Mutating an antibody Fv against serine O-acetyltransferase

The target was a bacterial serine O-acetyltransferase sequence: MGKNTVFSHKGLGVVIGHDTIIGDNCKILHNVTIGGRAGIRANPIIGDNVLIGAGAILLGDIIIGNNVKIGAGSVVVKDIPNNQVVVGNPAKPIKK

The starting antibody, numbered sequentially along each chain, was: VH: EVQLVQSGAEVKKPGESLRISCKGSGYKDDINIYEWVRQMPGKGLEWMGDIDLTNSDTNYSPSFQGHVTISADKSISTAYLQWSSLKASDTAMYYCARLLFINNELYSYWGQGTLVTVSS VL: DIVMTQTPLSLPVTPGEPASISCKSSQSLLDDNSGDNLLTWYLQKPGQSPQLLIYWESTRTSGVPDRFSGSGSGTDFTLKISRVEAEDVGVYYCQNNYSIPLTFGQGTKLEIK

Predicted complex (target, then binder):
């Protein structure tokens, strides 16, 4: 867990797999899930200054770049380059 | 429902300062980026910049960098657009806008606009 | 900066007939990772704020009639209206969402003849 990374609502409903790496200055809203898929271990790596919207689900051995914003309820199953705003299931950039 | 309400019309003289506002309501748990768009009389839309109310990250169009200041007060869900010294060429309609992603669809919400008139 | 060029700038149309608006970008708007073009279309009806029509080049937002369709690739984009109605009058703008500044095209004013 990086420096100054915070969980909104004291982490209500947040589930984070043991092997997850989260960088500095991130904000993780409530009901976020980060981890592996059904019985498969994963090592998600989340960069710095990442905003993860309420109810978002991040799955697998994915790498999330720095300064990424993930919209509420999004399902992230692929790597996200730096400096993107992504939404949807599957998550896709709406602007850069 | 989701609304963006902007401050009222302004009549100013060149050299005066001004701050206009855009207050959002109705939805909190998503992307919290407010954009400012200028429309000069009879002209098209111009993207001025944006701000993320969550962390105050701000982007400017090079055309407006140094001429305007974009800021926010997260506690009241409000974005601001500010000039320290207005020019007659700042006469325009100014819109704020916000994107929301709800039920796997993208929605765009726009304020009603703030008319700024700058004349001697 | 990405320059967005719309043609025509003025488009008089007879009600019930089709309309087509071109938008060209000076650089590709294709996001290689997602395969989506990051291009948005707006309509500004007379006296109103702009409203979103289409995002990701061809995806209509909720409430937009299916007579509106978007298409294109990379740098060349088209908005089509299969049968123009009186309520479609206004100025249409394309917008680059690929990189800041998120520039707009000049606008295409659609009018009833």
């Amino acid at each position: 867990m990086g420096k100054n990374t915070v969980f909104s609502h004291k982490g209500l409903g947040v589930v984070i797999g043991h092997d997850t790496i989260i960088g500095d200055n991130c904000k993780i809203l409530h009901n976020v899930t980060i981890g592996g898929r059904a019985g498969i271990r994963a090592n998600p790596i989340i960069g710095d200054n990442v905003l993860i919207g309420a109810g978002a689900i991040l799955l697998g051995d994915i790498i999330i770049g720095n300064n990424v914003k993930i919209g509420a309820g999004s399902v992230v199953v692929k790597d996200i380059p730096n400096n993107q705003v992504v939404v949807g299931n599957p998550a896709k950039p709406i602007k850069k | 429902e989701v609304q963006l309400v902007q401050s009222g019309a302004e009549v100013k003289k060149p050299g005066e300062s001004l701050r206009i506002s855009c207050k959002g309501s109705g939805y909190k748990d998503d992307i919290n980026i407010y954009e400012w768009v200028r429309q000069m009389p009879g002209k098209g839309l111009e993207w001025m910049g944006d701000i993320d109310l969550t962390n105050s990250d701000t982007n400017y169009s090079p055309s407006f960098q140094g001429h305007v200041t974009i800021s926010a007060d997260k506690s009241i869900s409000t974005a601001y657009l500010q000039w320290s010294s207005l020019k007659a060429s700042d006469t325009a309609m100014y819109y704020c806008a916000r994107l929301l992603f709800i039920n796997n669809e993208l929605y765009s919400y726009w304020g009603q606009g703030t008319l700024v008139t700058v004349s001697s | 900066d990405i320059v967005m060029t719309q043609t025509p700038l003025s488009l008089p149309v007879t009600p019930g007939e089709p309309a087509s608006i071109s938008c060209k970008s000076s650089q590709s708007l294709l996001d290689d990772n997602s395969g989506d073009n990051l291009l948005t279309w707006y309509l500004q009806k007379p006296g109103q704020s702009p409203q979103l029509l289409i995002y990701w080049e061809s995806t209509r937002t909720s409430g937009v009639p299916d007579r509106f369709s978007g298409s294109g690739s990379g740098t060349d984009f088209t908005l089509k209206i299969s049968r123009v109605e009186a309520e479609d009058v206004g100025v249409y703008y394309c917008q680059n969402n690929y990189s800041i500044p998120l520039t707009f095209g000049q606008g295409t004013k659609l009018e009833i003849k």

All structures and binding outcomes here were computed, and none was checked by experiment.

The first mutant combined heavy-chain D57E with light-chain W56Y. Asp57 had formed a salt bridge with target Lys69, while Trp56 lay against target Val87, Lys92, Pro93 and Ile94. The mutant was predicted to rank alongside the parent sequence, the best design so far, which was therefore kept. Glu57 preserved the bridge, and Tyr56 gave up Val87 but added a hydrogen bond to the Lys92 backbone, apparently an even exchange.

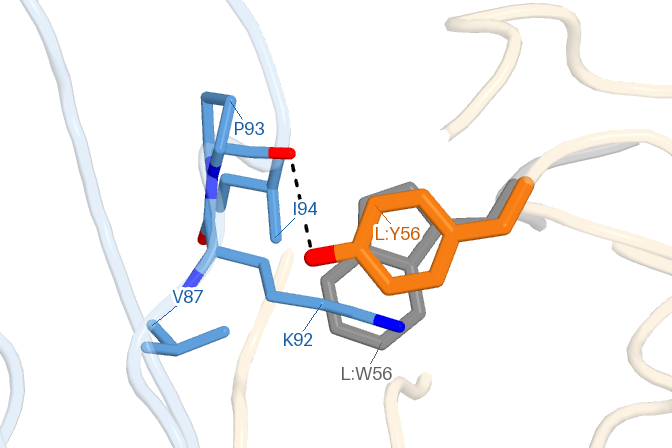
Light-chain W56Y is shown with target Val87, Lys92, Pro93 and Ile94, with the old side chain gray, the new one orange and the target residues blue. Only one of the repeated predictions is pictured each time, with dashes for its possible hydrogen bonds; the description keeps to bonds found in a majority of the models.

Heavy-chain I31W was paired with light-chain N33F. Ile31 had rested on target Gly71 and Val85, and Asn33 had grazed target Lys78 and Pro81. The predicted grip was looser, and both mutations were dropped. Trp31 also reached Lys69, and Phe33 spread across target residues 78 to 81. These added contacts did not explain the decline, although either ring may have fitted awkwardly.

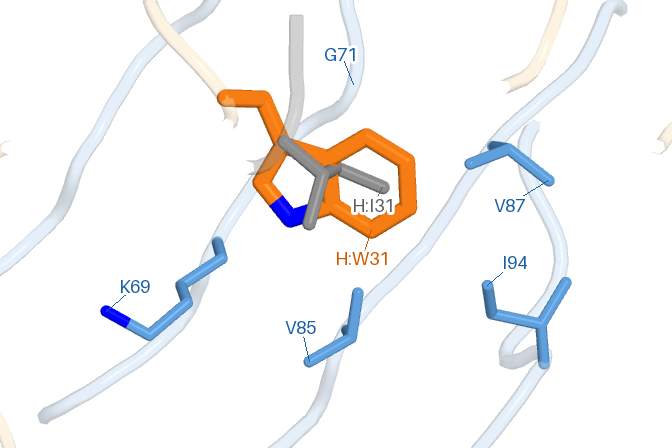
Heavy-chain I31W is shown with target Lys69, Gly71, Val85, Val87 and Ile94.

Heavy-chain D52L and light-chain D31K replaced aspartates that had formed salt bridges with target Lys69 and Lys96, respectively. This mutant was expected to attach far less firmly and was discarded. It could not be placed reliably on the target. Removing both negative charges, and putting a positive one near Lys96, probably spoiled the electrostatic match.

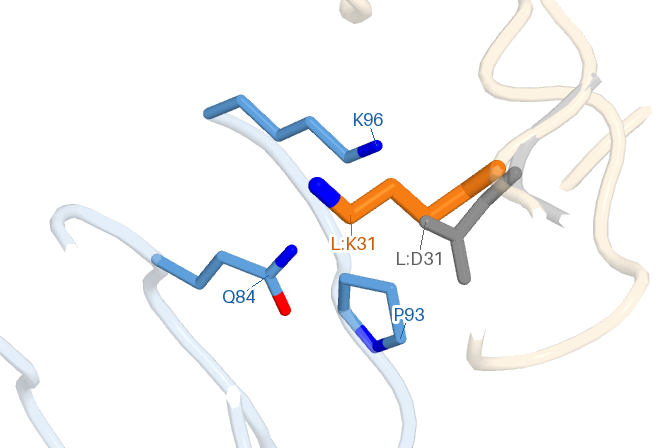
Light-chain D31K, overlaid on the parent's pose, is shown with target Gln84, Pro93 and Lys96.

The next mutant carried light-chain E57A and I100Q. Glu57 had made no lasting target contact, and Ile100 had only brushed target Lys96. Predicted binding improved, and this became the parent sequence. Gln100 lay against Lys96 and hydrogen-bonded to its backbone, which an isoleucine side chain cannot do, while Ala57 remained out of contact. Heavy-chain Asp30 also shifted from target Ala72 toward Leu29, Gly53 and Ala54. The new bond may have helped, but neither mutation was tested alone.

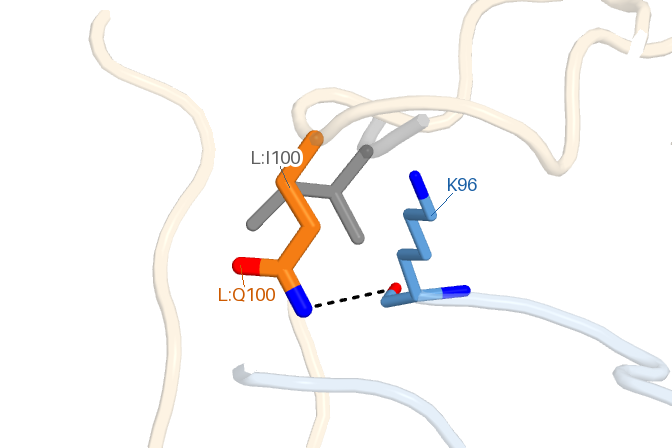
Light-chain I100Q is shown with target Lys96.

Heavy-chain D30F was combined with light-chain L102S. Asp30 had touched target Leu29 and Gly53 and hydrogen-bonded to the Ala54 backbone, while Leu102 had skimmed target Lys95 and Lys96. The mutant was predicted to rank below the parent sequence and was set aside. Phe30 touched only target Ala72, Ser102 made no steady contact, and nearby heavy-chain residues lost contacts. A bulky ring at position 30 may have displaced its loop.

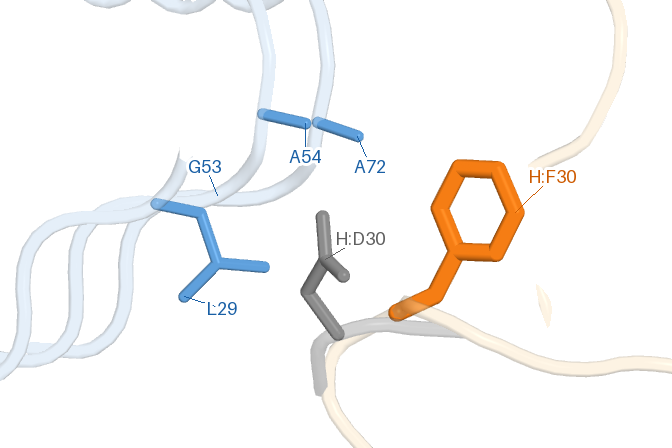
Heavy-chain D30F is shown with target Leu29, Gly53, Ala54 and Ala72.

Heavy-chain I31L and N55L followed. Ile31 in this parent had contacted target Lys69, Ile70, Gly71 and Val85, whereas Asn55 had scarcely reached Lys69. The modelled grip was tighter, and both mutations were carried forward. Leu31 kept those contacts except Ile70, and Leu55 settled against target Leu51. Covering that hydrophobic side chain with another was a plausible source of the gain, though Leu31 may have shared the credit.

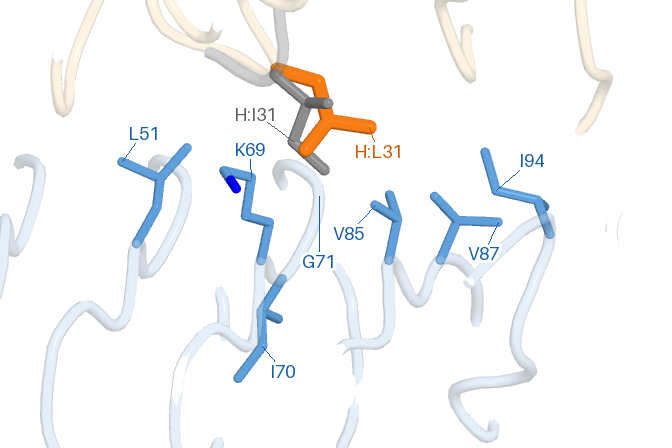
Heavy-chain I31L is shown with target Leu51, Lys69, Ile70, Gly71 and Val85.

Heavy-chain D29P and light-chain Y98Q altered residues that had leaned on target His30 and Lys96, respectively. The mutant was expected to attach with about equal firmness, so the parent sequence stayed. Pro29 lost steady contact, and Gln98 only grazed Lys96, which light-chain Gln100 now touched. The original contacts seemed to contribute little.

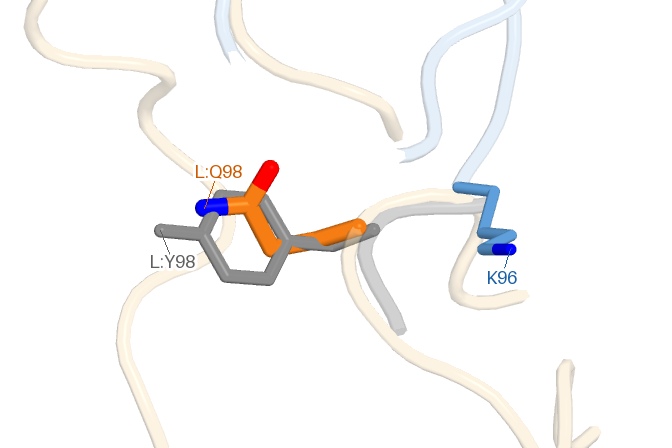
Light-chain Y98Q is shown with target Lys96.

Heavy-chain D52P was tested with light-chain N97D. Asp52 had paired with target Lys69, and Asn97 had touched target Lys95 while making a backbone-to-backbone hydrogen bond with Lys96. Predicted binding declined sharply, and the pair was rejected. Asp97 kept the asparagine's contacts, and Pro52 still touched Lys69 but could form no salt bridge. That loss was the most visible cause, although the new charge at position 97 may also have been costly.

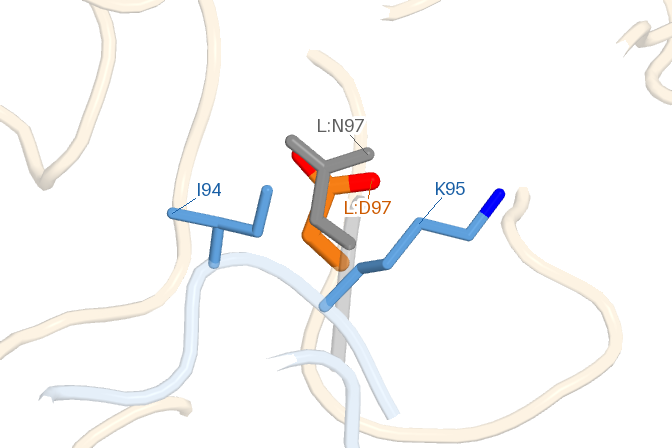
Light-chain N97D is shown with target Ile94 and Lys95.

Heavy-chain L99Y and F101W both lay in the third hypervariable loop. Leu99 had brushed target Ile94 and Lys95, and Phe101 had covered target Val87 and Gly88. The mutant was predicted to rank level with the parent sequence, which was retained. Tyr99 made no lasting contact, while Trp101 covered the same residues as before, suggesting that either aromatic ring suited this patch.

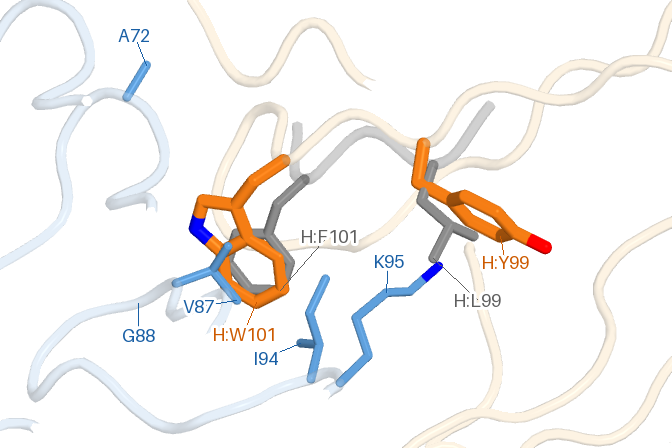
Heavy-chain F101W and L99Y are shown with target Ala72, Val87, Gly88, Ile94 and Lys95.

Heavy-chain F101M was paired with light-chain D31F. Phe101 had lain over target Val87 and Gly88, and Asp31 had touched target Pro93 and formed a salt bridge with Lys96. The computed grip was much looser, and neither mutation was kept. Met101 reached only Val87, while Phe31 met target Pro81, Gln84 and Pro93 but left Lys96. These new contacts apparently could not replace the charge pair, the flat ring over Gly88, or both.

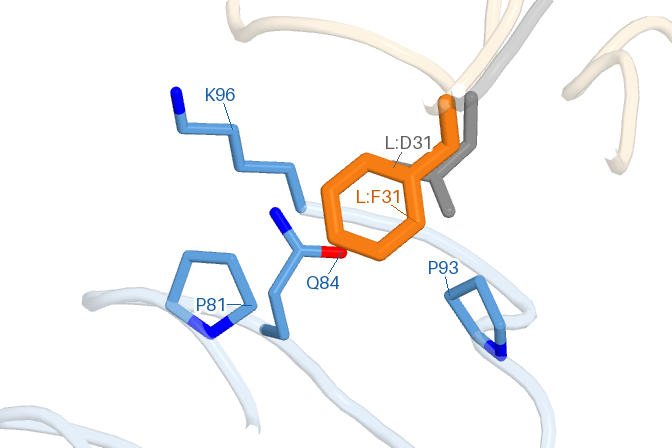
Light-chain D31F is shown with target Pro81, Gln84, Pro93 and Lys96.

Another mutant joined heavy-chain T54Y to light-chain L102Y. Thr54 had contacted target Lys27 and Leu51, and Leu102 had lightly touched target Lys95 and Lys96. It was expected to attach about as firmly as the parent sequence and was not adopted. Tyr54 added target Leu29, and Tyr102 lay against Lys95 and hydrogen-bonded to the Lys96 backbone. The salt bridge from heavy-chain Asp50 to Lys95 disappeared, perhaps offsetting these additions.

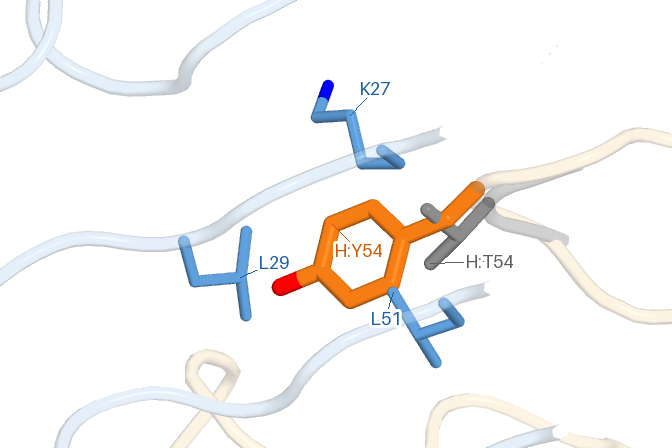
Heavy-chain T54Y is shown with target Lys27, Leu29 and Leu51.

Heavy-chain F101L and light-chain L102K replaced the ring over target Val87 and Gly88 and the leucine at the edge of target Lys95 and Lys96. Predicted binding fell steeply, so the parent sequence stood. Leu101, like methionine earlier, missed Gly88. Lys102 touched Lys95 and hydrogen-bonded to the Lys96 backbone, but brought a positive charge beside both lysines. Repulsion and the missing ring were both plausible causes.

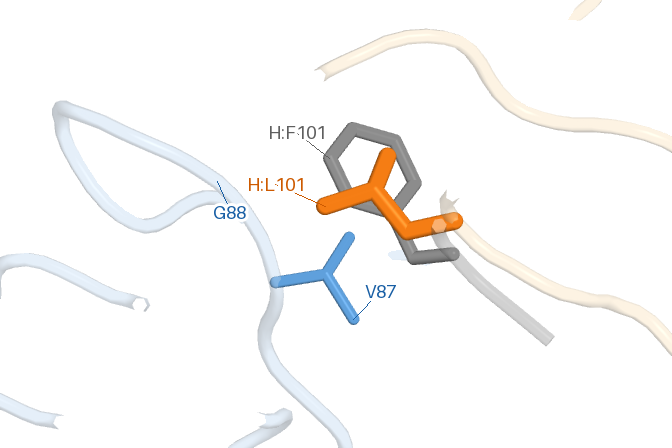
Heavy-chain F101L is shown with target Val87 and Gly88.

Heavy-chain D30G and T54D were introduced together. Asp30 in this parent had hydrogen-bonded to the backbone of target Ala72, and Thr54 had rested on target Lys27 and Leu51. The mutant was predicted to rank above the parent sequence and replaced it. Asp54 kept the threonine's contacts and added a salt bridge to Lys27. Gly30 made only glancing contact, but neighboring Asp29 gained a backbone hydrogen bond with target Ala54, and heavy-chain Leu55 reached target Val50 and Lys69. The new charge pair and a more flexible loop may both have helped, even though the heavy-chain Asp50 bridge was lost.

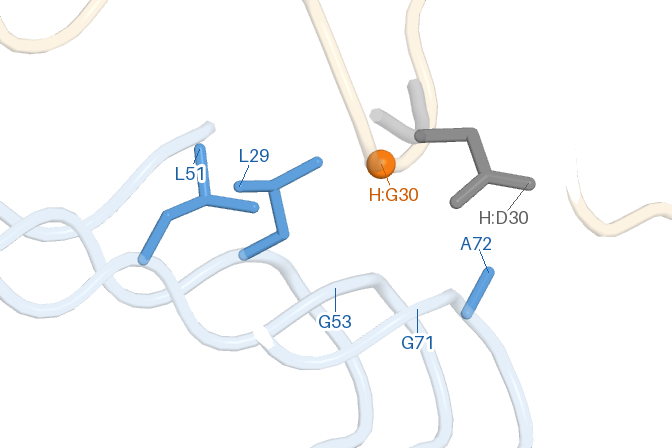
Heavy-chain D30G is shown with target Leu29, Leu51, Gly53, Gly71 and Ala72.

Heavy-chain D29E was then combined with heavy-chain D52P. Asp29 had touched target Ala54 and shared a backbone hydrogen bond with it, and Asp52 had paired with target Lys69. The predicted grip was looser, and the mutant was dropped. Glu29 kept the hydrogen bond, but Pro52 again lacked the salt bridge. Every mutant without Asp52 had fared worse, which implicated this charge, although it was never removed alone.

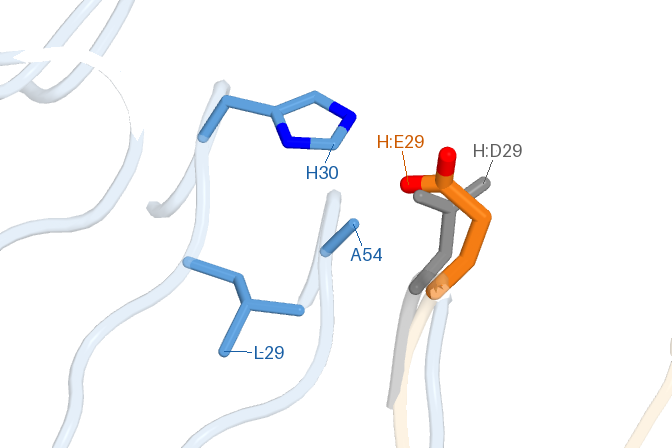
Heavy-chain D29E is shown with target Leu29, His30 and Ala54.

Heavy-chain L55V was paired with light-chain L102F. Leu55 had spanned target Asn49, Val50, Leu51 and Lys69, while Leu102 had skimmed target Lys95 and Lys96. The mutant was expected to attach with similar firmness, leaving the parent sequence unchanged. The shorter Val55 lost Val50 and Leu51, and Phe102 lay against both Lys95 and Lys96. The changes may have cancelled, or each may have mattered little.

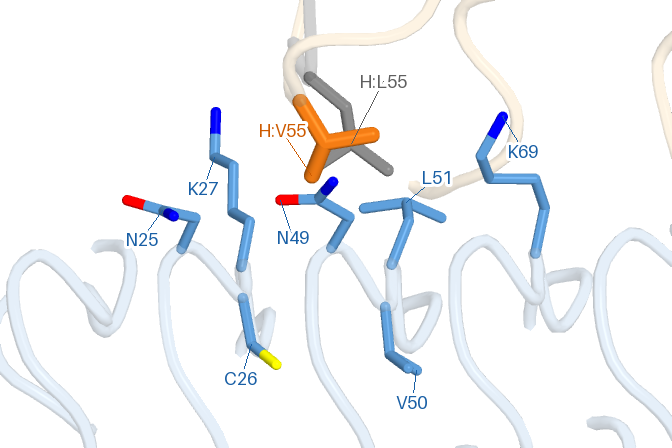
Heavy-chain L55V is shown with target Lys27, Asn49, Val50, Leu51 and Lys69.

Heavy-chain D29N and light-chain L102I altered the aspartate bonded to target Ala54 and the leucine bordering target Lys95 and Lys96. Predicted binding held steady, and the parent sequence was kept. Asn29 preserved the Ala54 contacts, and Ile102 only brushed Lys96. Because the hydrogen bond at position 29 used backbone atoms, the charge there was probably unnecessary.

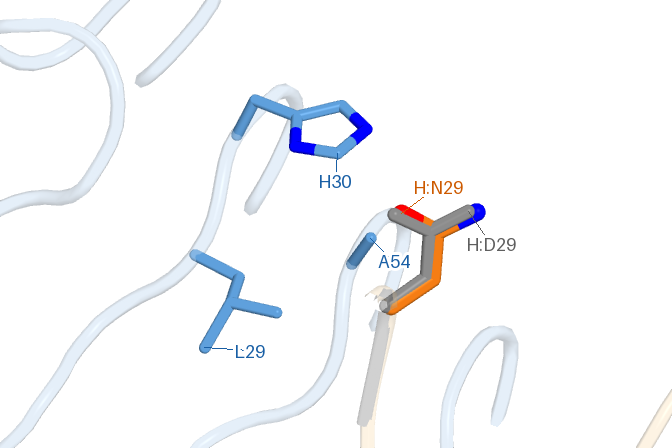
Heavy-chain D29N is shown with target Leu29, His30 and Ala54.

Heavy-chain I33W was combined with light-chain W56Y. Ile33 had touched target Lys69, and Trp56 had covered target Val87, Lys92 and Ile94 while hydrogen-bonding to the Pro93 backbone. The mutant was predicted to rank below the parent sequence and was rejected. Trp33 extended to target Val85 and Lys95, and Tyr56 again traded Val87 for a bond to the Lys92 backbone. Since W56Y had appeared tolerable earlier, crowding by Trp33 was the likelier cause, though the contacts did not establish it.

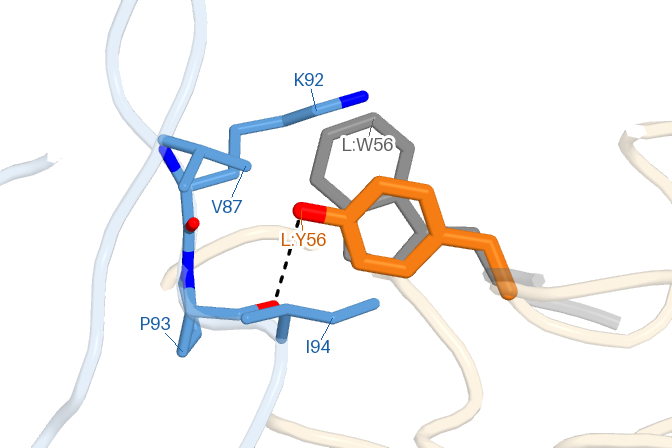
Light-chain W56Y is shown with target Val87, Lys92, Pro93 and Ile94.

Heavy-chain E35D was tested with light-chain L38F. Glu35 had formed a salt bridge with target Lys95, and Leu38 had rested on target Pro93 and Lys96. The modelled grip was far looser, and both mutations were discarded. Asp35 kept the bridge, and Phe38 touched the whole stretch from Pro93 to Lys96, while light-chain Asp31 lost close packing with Lys96. The contacts did not account for so large a decline, but the shorter acid or the larger ring may have strained the fit.

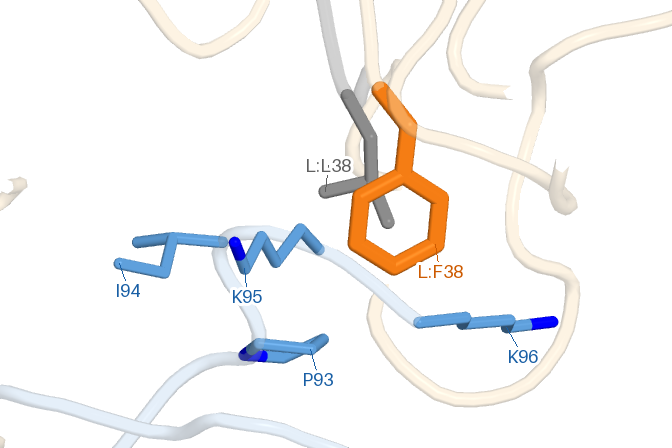
Light-chain L38F is shown with target Pro93, Ile94, Lys95 and Lys96.

The best design carried heavy-chain D30G, I31L, T54D and N55L with light-chain E57A and I100Q. It was predicted to bind far better than the starting antibody, with a confidently modelled interface, although light-chain Gln100 was no longer among its steady contacts.

Its sequence was: VH: EVQLVQSGAEVKKPGESLRISCKGSGYKDGLNIYEWVRQMPGKGLEWMGDIDLDLSDTNYSPSFQGHVTISADKSISTAYLQWSSLKASDTAMYYCARLLFINNELYSYWGQGTLVTVSS VL: DIVMTQTPLSLPVTPGEPASISCKSSQSLLDDNSGDNLLTWYLQKPGQSPQLLIYWASTRTSGVPDRFSGSGSGTDFTLKISRVEAEDVGVYYCQNNYSQPLTFGQGTKLEIK

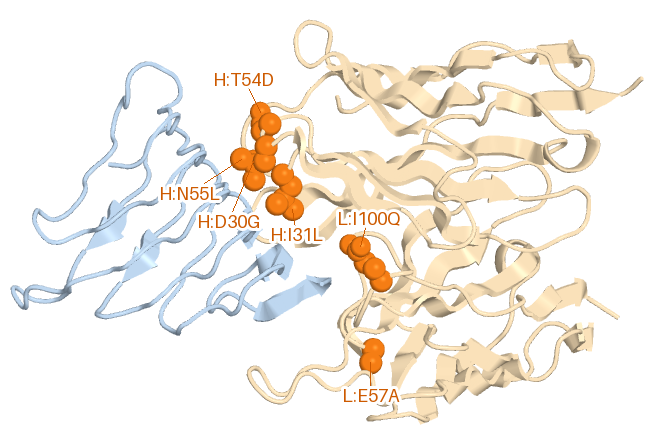
The final complex is shown with the target pale blue, the antibody pale orange and the side chains that differ from the start as orange spheres.

Overall, the predictions favored acidic side chains facing the target's lysines. Heavy-chain Asp52 and Asp57 paired with Lys69, Asp54 with Lys27 and Glu35 with Lys95, while light-chain Asp31 met Lys96 and Asp36 met Lys92. Between these charges, they favored moderately sized aliphatic residues: heavy-chain Leu31 on target Gly71 and Val85, Ile33 beside Lys69, Leu55 near Leu51, and light-chain Leu38 on Pro93. Aromatic rings suited heavy-chain position 101, over target Val87 and Gly88, and light-chain position 56, along target Lys92 to Ile94. Glycine suited heavy-chain position 30, and light-chain Asn97 supplied a backbone hydrogen bond to target Lys96.

The predictions disfavored mutants that removed heavy-chain Asp52, light-chain Asp31 or the ring at heavy-chain 101, or that placed lysine near target Lys95 and Lys96. They also disfavored those with large rings at heavy-chain 30, 31 or 33 or light-chain 38. Because mutations came in pairs, these assignments remained inferences, but extra contact alone was a poor guide to predicted binding.